Researcher: The site on this DUF4878 domain-containing protein from Arachidicoccus soli mixes greasy helical surfaces, charged side chains and exposed strand backbone. How can a 69-residue minibinder satisfy all three?

The target sequence: MCTFSNIQSFLKLSRKNISFLLTIAQGQTVLLLKAGISLFYSLEKAFKTLIMKKYLYICLSLFLMTSCGSDHYPSAENGLVASQYFVDACLKGDFKRAEFYILPDTANQQQLNRLKENYYKNSSDQRVEYRSANIIIEQDSVVNTNTEIITYKNSYDKIEHKLKATNKNGSWKIDVKYNENDKM

The starting binder: DSLADLFKRYEQNRINIEDKKDQLDEALQKVAEEGPSEETNKEINRLVKLITKLMIMAVKLMIKILAAL

Predicted starting complex, target first:
Amino acid sequence: MCTFSNIQSFLKLSRKNISFLLTIAQGQTVLLLKAGISLFYSLEKAFKTLIMKKYLYICLSLFLMTSCGSDHYPSAENGLVASQYFVDACLKGDFKRAEFYILPDTANQQQLNRLKENYYKNSSDQRVEYRSANIIIEQDSVVNTNTEIITYKNSYDKIEHKLKATNKNGSWKIDVKYNENDKM
Amino acid sequence: DSLADLFKRYEQNRINIEDKKDQLDEALQKVAEEGPSEETNKEINRLVKLITKLMIMAVKLMIKILAAL
Repeated sequence: MCTFSNIQSFLKLSRKNISFLLTIAQGQTVLLLKAGISLFYSLEKAFKTLIMKKYLYICLSLFLMTSCGSDHYPSAENGLVASQYFVDACLKGDFKRAEFYILPDTANQQQLNRLKENYYKNSSDQRVEYRSANIIIEQDSVVNTNTEIITYKNSYDKIEHKLKATNKNGSWKIDVKYNENDKM
Repeated sequence: DSLADLFKRYEQNRINIEDKKDQLDEALQKVAEEGPSEETNKEINRLVKLITKLMIMAVKLMIKILAAL
């Protein structure tokens, strides 16, 4: 009788101690993050100052230079970047660019074609809103070294979507089959 | 990567950092008001990891932009 009561009391106390330690560990992690954010803002301030100095110097010397986009699409170094490139391309109606970032198989091409068809079913006013939308990243779930699941929404319709990003020899591509929604 | 593309990626990344910071602040306020829970602990850990990754990406973009100038 007393032995069972002592064991139950010990187990309760152990769970309390573990919960308390986890709360302290989480508090330290948030504190480290806040210090990291402060350092990041300091770096951003220095970055903007350096750009301002360089920009003033260059602007005085060159007026006629216009920035032109390259036909070469940049490869994506991780799943989050691949997802952002792909979604941006879709929101802007640039399905040629979007095709570069998908896995090169028939099922993914068919899904991309469905996204394209649904995009052009929107009114001209709706397409303007999608082109202007921001990509909101809700979650970046790292499944393994070669697979990430990205949950996002756009700021216009705010519908949540999931993308599966796969690393193919250092170039991340999107498996659009994972997203069953035919909208972006 | 063109310079315009790098700036666009940087701006998009900055928008997401601020949005996730706001969500973290909301989650921390909920913990302060209601106490810790498994749901809030999981959300906070998720946000910490995402903000960290976004900040690292932003710093890499800063370096690439400065190198392209």

Modeller: It starts by laying two helices across them. Every structure and change in binding here is a computed prediction, unconfirmed by measurement.

Researcher: The first trial makes Arg9Glu and Gln12Met. Arg9 pairs with target Glu77 and contacts Tyr85; Gln12 hydrogen-bonds to target Ile135's backbone. Your verdict?

Modeller: Favourable; predicted binding rises, and both carry forward. Glu9 keeps a hydrogen bond to target Tyr85 and adds Val81, while Met12 lies against target Gln84. Better packing may outweigh the lost salt bridge.

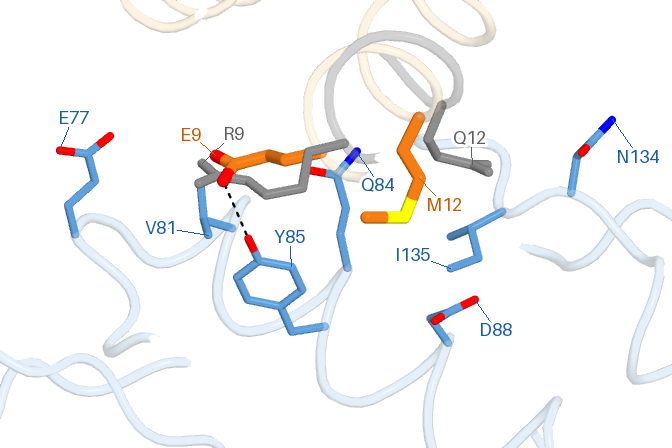
Arg9Glu and Gln12Met near target Val81, Gln84 and Tyr85, with old side chains gray, new ones orange and target residues blue. Throughout, dashed lines are the polar contacts of just the one model drawn; the description keeps to bonds found in a majority of the models.

Researcher: Binder Leu50 touches target Ile137, and Leu66 touches target Phe47 and Leu50. Do Leu50Gln and Leu66Trp bind more tightly than the best design so far?

Modeller: No; predicted binding is weaker. Gln50 loses steady contact, Trp66 additionally reaches target Ile51 and Lys54, and the binder shifts, possibly to accommodate the larger ring.

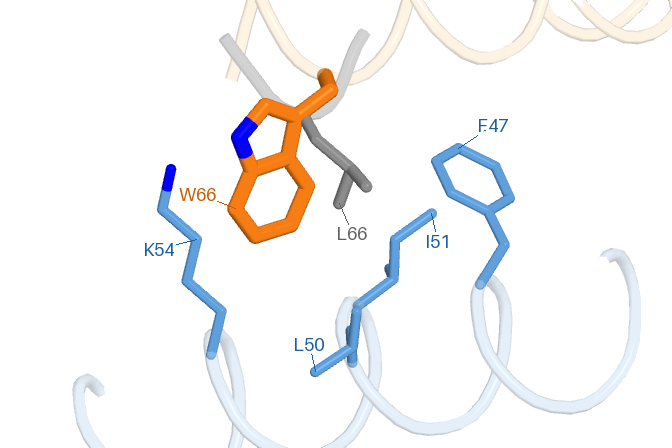
Leu66Trp beside target Phe47, Leu50, Ile51 and Lys54.

Researcher: Next come Leu50Ile, at that Ile137 contact, and Met57Ile, where methionine meets target Leu80. Does binding drop?

Modeller: Yes, it is predicted to drop. The isoleucines add contacts with target Asp140 and Val81, but two salt bridges elsewhere disappear. Beta-branched side chains may suit this helix less well.

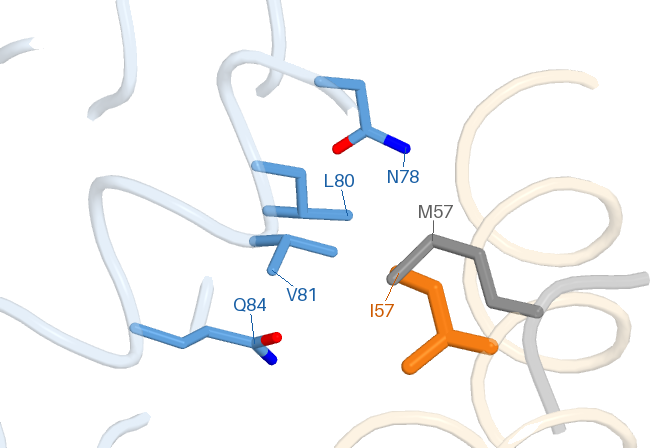
Met57Ile near target Leu80 and Val81.

Researcher: Asn41 and Asn45 both hydrogen-bond to target Gln26. Do Asn41Arg and Asn45Asp undermine the best design so far?

Modeller: No, they build on its predicted binding, and both stay. Arg41 retains the backbone hydrogen bond and reaches target Leu22, while Asp45 only grazes Gln26. Arginine's longer chain may supply useful packing.

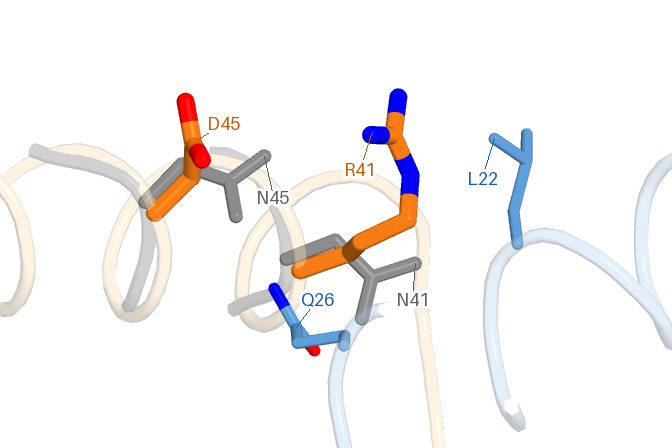
Asn41Arg and Asn45Asp by target Leu22 and Gln26.

Researcher: Glu9 contacts target Val81 and Tyr85; Tyr10 bonds to target Glu44 and rests on Phe47. How do you rate Glu9Lys with Tyr10Ala?

Modeller: Strongly unfavourable in the prediction, with no reliable placement of the binder. Losing tyrosine's ring and hydroxyl could explain it, as could the charge reversal.

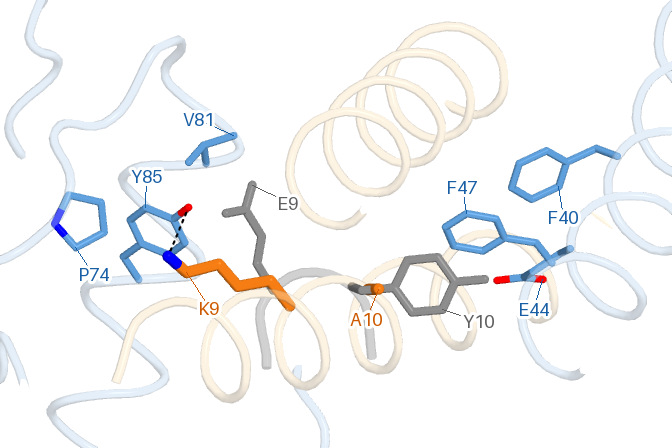
Glu9Lys and Tyr10Ala with target Glu44, Phe47 and Tyr85.

Researcher: Ala4 has no lasting target contact, and Val59 touches target Phe40. Do Ala4Thr and Val59Leu tighten binding?

Modeller: No, predicted binding is essentially unchanged, so neither is kept. Thr4 remains uninvolved, and Leu59 also reaches target Leu43, to no evident benefit.

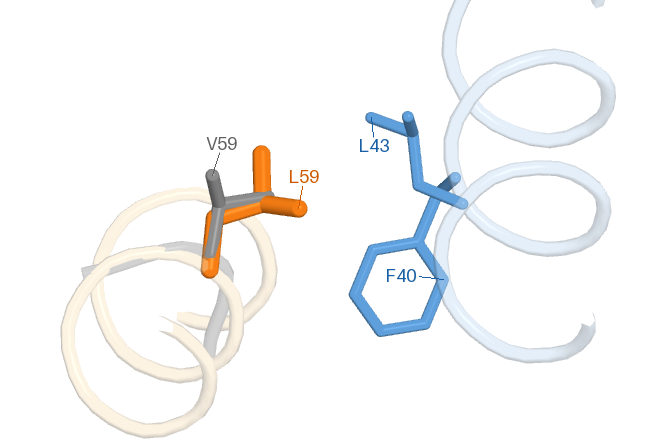
Val59Leu beside target Phe40 and Leu43.

Researcher: Now Gln23Glu, Leu54Phe, Met55Leu and Leu61Asn. Gln23 and Leu54 graze target Glu138 and Leu80 respectively, Met55 covers target Gly36, Ile37 and Phe40, and Leu61 makes no steady contact. Does binding fall?

Modeller: No, it is predicted to climb, and all four carry forward. Phe54 sits against target Ile137, Leu55 keeps only Phe40, and Asn61 stays free. The new ring may offset Glu23's like charge near target Glu138, but no substitution can be credited alone.

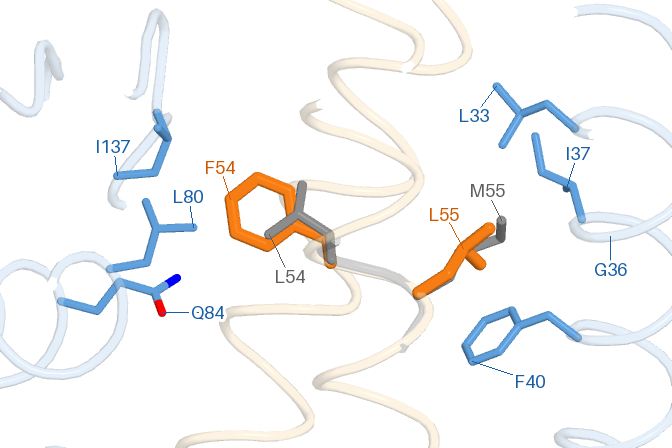
Met55Leu and Leu54Phe near target Ile37, Phe40 and Ile137.

Researcher: Take Tyr10Trp, Glu23Gln, Leu50Arg and Leu69Glu. Tyr10 engages target Glu44 and Phe47, Glu23 neighbours target Glu138, binder Leu50 skims the strand there, and Leu69 touches target Ile58. Do they undermine the interface?

Modeller: Yes, severely, by prediction. Trp10 keeps tyrosine's contacts and adds target Lys48, Gln23 disengages, and Arg50 meets target Gln139 and Asp140. Glu69 loses target Ile58, so replacing hydrophobic side chains with charges may be the cost.

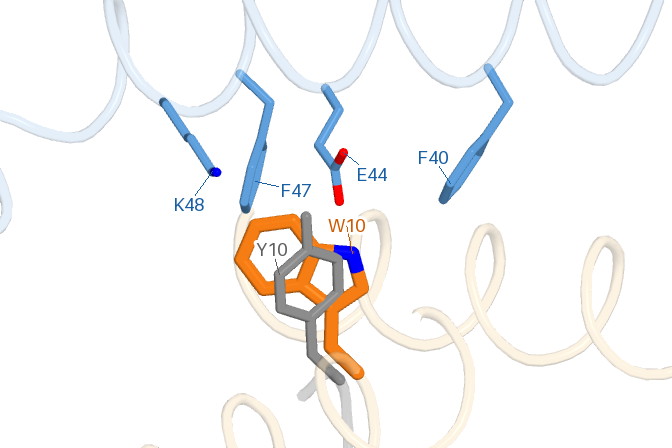
Tyr10Trp by target Glu44, Phe47 and Lys48.

Researcher: Asn16 hydrogen-bonds to the backbone of target Ile135 and Ile137, and Ile65 leans on target Phe47. Your verdict on Asn16Pro with Ile65Glu?

Modeller: Very unfavourable; predicted binding falls, and no dependable arrangement emerges. Proline cannot make those bonds and probably distorts the helix, while glutamate ill suits an aromatic partner.

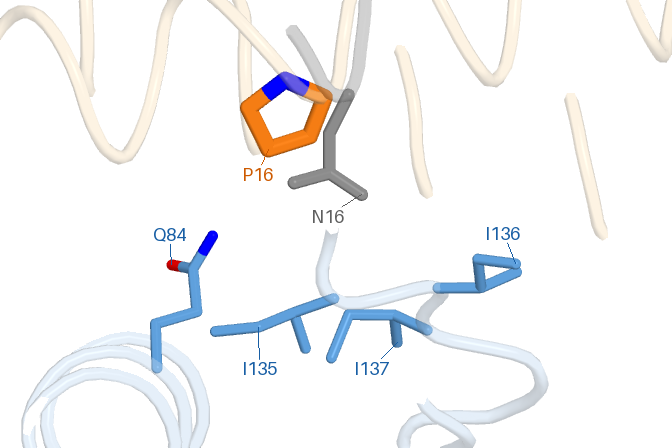
Asn16Pro beside target Ile135, Ile136 and Ile137.

Researcher: Leu24 brushes target Leu33, and Met62 contacts target Phe40 and Phe47. Is binding tighter with Leu24Val and Met62Phe?

Modeller: No; it is modelled as weaker. Val24 just brushes target Val30, and Phe62 keeps only Phe47. Flexible methionine may fit between the target's rings better.

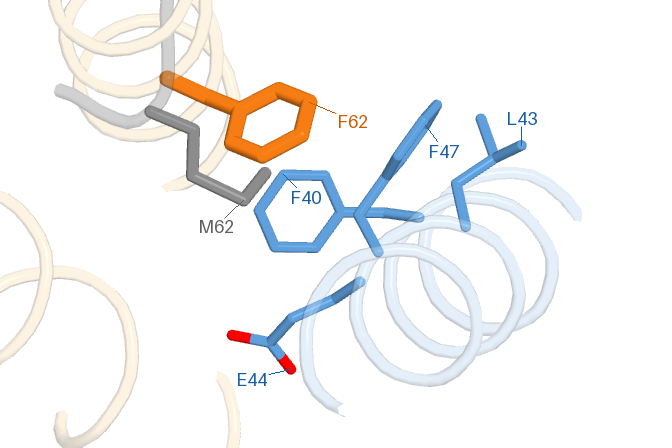
Met62Phe near target Phe40 and Phe47.

Researcher: Lys53 touches target Leu80 and pairs with Asp140; Leu66 covers target Phe47 and Leu50. Does binding drop with Lys53Tyr and Leu66Tyr?

Modeller: Yes, the predicted drop is large. Tyr53 gains target Val81 but forfeits the salt bridge, and Tyr66 scarcely reaches target Phe47. Either loss could matter.

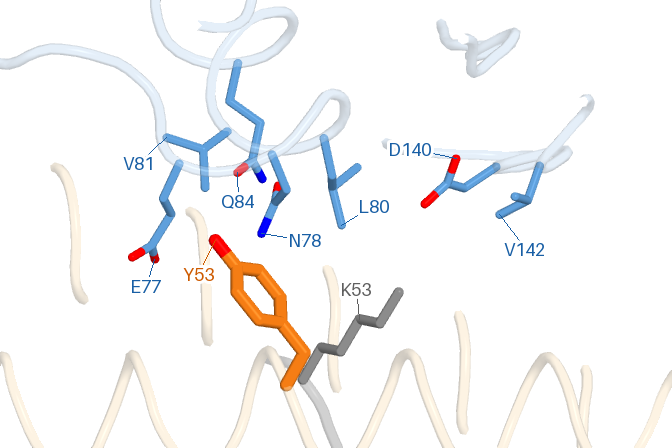
Lys53Tyr near target Leu80, Val81 and Asp140.

Researcher: Phe54 rests on target Ile137, and Ile65 on target Phe47. Do Phe54Met and Ile65Val set the design back?

Modeller: Yes, predicted binding declines. Both partners remain, and Met54 adds target Leu80, so the contacts don't explain the result.

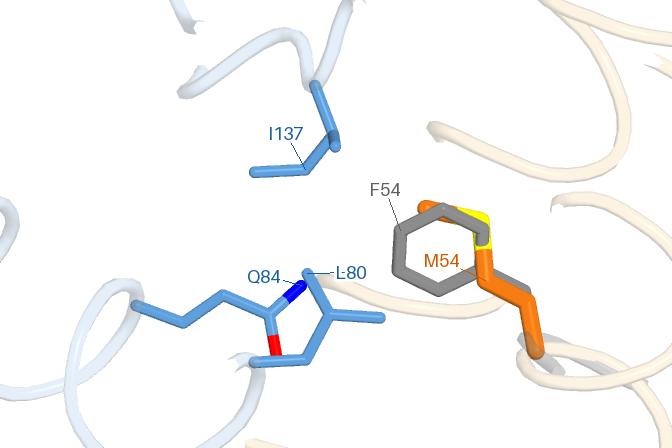
Phe54Met by target Leu80 and Ile137.

Researcher: Lys8 pairs with target Asp88, while Met12, Ile15 and Ile44 touch target Gln84, Asn134 and Gln26 respectively. What about Lys8Asn, Met12Ser, Ile15Gln and Ile44Ser?

Modeller: Strongly unfavourable for predicted binding, and the binder's position becomes uncertain. Removing a charge and three hydrophobic side chains probably strips away too much support.

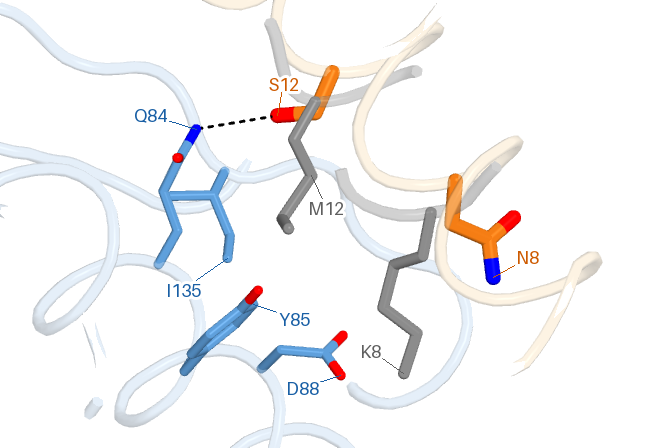
Met12Ser and Lys8Asn near target Gln84, Tyr85 and Asp88.

Researcher: Glu9 bonds to target Tyr85, and Asn16 to the target's strand backbone. Do Glu9Arg and Asn16Glu bind more tightly?

Modeller: No; predicted binding is far weaker. Arg9 regains target Glu77 but leaves Tyr85. Glu16 bonds to target Ile137 but not Ile135, plausibly because a carboxylate only accepts hydrogen bonds, whereas asparagine's amide also donates.

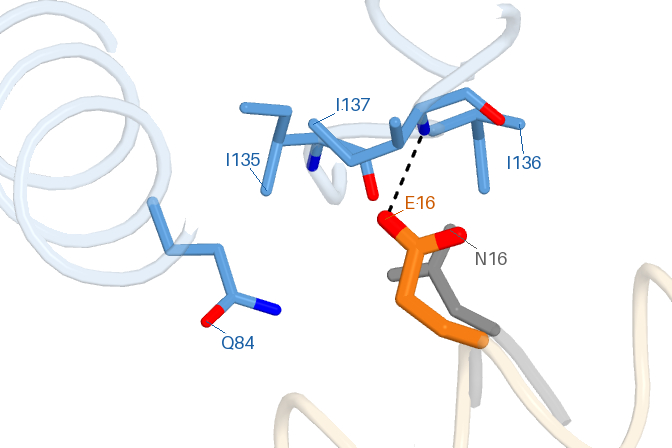
Asn16Glu beside target Ile135, Ile136 and Ile137.

Researcher: Consider Asn16Lys, Leu28Thr, Leu50Thr and Leu69Ala. Asn16 holds the target strand, binder Leu50 skims it, and Leu28 and Leu69 touch target Val30 and Ile58. Does binding fall?

Modeller: Yes, steeply in the model, and the binder moves. Lys16 and Thr50 lose steady contact, Thr28 hardly meets Val30, and Ala69's backbone bonds to target Lys54. Lost strand bonds and reduced packing may both contribute.

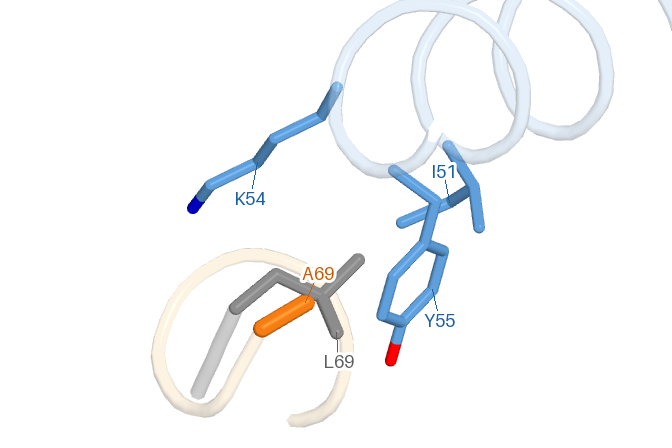
Leu69Ala near target Ile51, Lys54 and Tyr55, with the old binder laid onto the new pose.

Researcher: Glu9 still bonds to target Tyr85; Arg14 touches target Phe40 and pairs with Glu44. Do Glu9Met and Arg14Ser undermine the best design so far?

Modeller: No, they improve its predicted binding, and both are kept. Met9 spreads across target Val81, Gln84 and Tyr85, while Ser14 hydrogen-bonds to target Glu44. That largely nonpolar patch may prefer methionine to a charge, though the two effects cannot be separated.

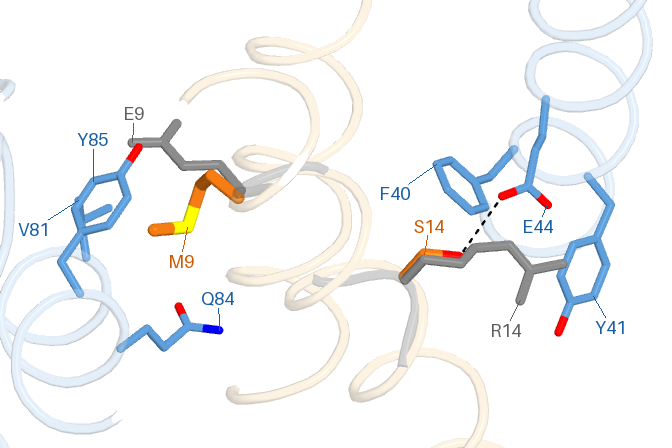
Glu9Met and Arg14Ser with target Glu44, Val81, Gln84 and Tyr85.

Researcher: Lys21 lies against target Ile37 and Tyr41, and Leu24 brushes target Leu33. Your verdict on Lys21Asp with Leu24Lys?

Modeller: Very unfavourable by prediction, without a trustworthy binding position. Aspartate lacks lysine's long hydrocarbon stem, and Lys24 probably brings charge near a greasy surface.

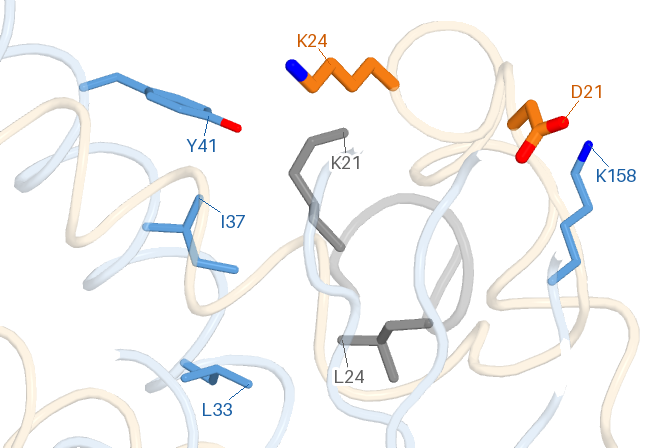
Lys21Asp and Leu24Lys near target Leu33, Ile37 and Tyr41, with the variant laid onto the earlier design's pose.

Researcher: Which design is best overall?

Modeller: The one completed by Glu9Met and Arg14Ser, predicted to bind far better than the start, with a confidently modelled interface.

Its sequence: DSLADLFKMYEMNSINIEDKKDELDEALQKVAEEGPSEETRKEIDRLVKLITKFLIMAVKNMIKILAAL

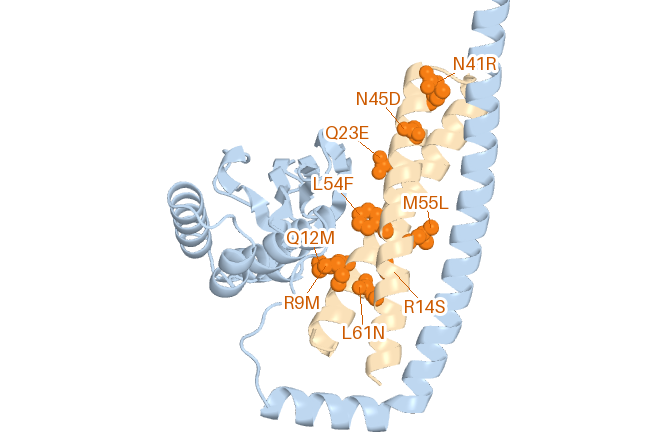
The final complex, target pale blue and binder pale orange, with side chains that differ from the start as orange spheres.

Researcher: So what does this target want?

Modeller: The predictions favour hydrophobic coverage with well-placed polar anchors, although substitutions came in groups, so individual preferences are inferences. Binder Leu55, Met62, Ile65 and Leu66 cover the patch around target Phe40 and Phe47, with Tyr10 adding a ring and a hydrogen bond to target Glu44. Methionines at binder positions 9 and 12 suit target Gln84 and Tyr85. The target strand favours Asn16's amide on its backbone and Phe54 against Ile137. Binder Lys8 and Lys53 supply salt bridges to target Asp88 and Asp140, while Lys21 and Arg41 offer long side chains at the target's helices.

The predictions argue against replacing binder Asn16 or Leu50, putting aromatic rings at 62 or 66, or trading hydrophobic contacts for charged or small polar side chains. They also caution against judging by added contacts, since several variants that reach new target residues are predicted to bind more weakly.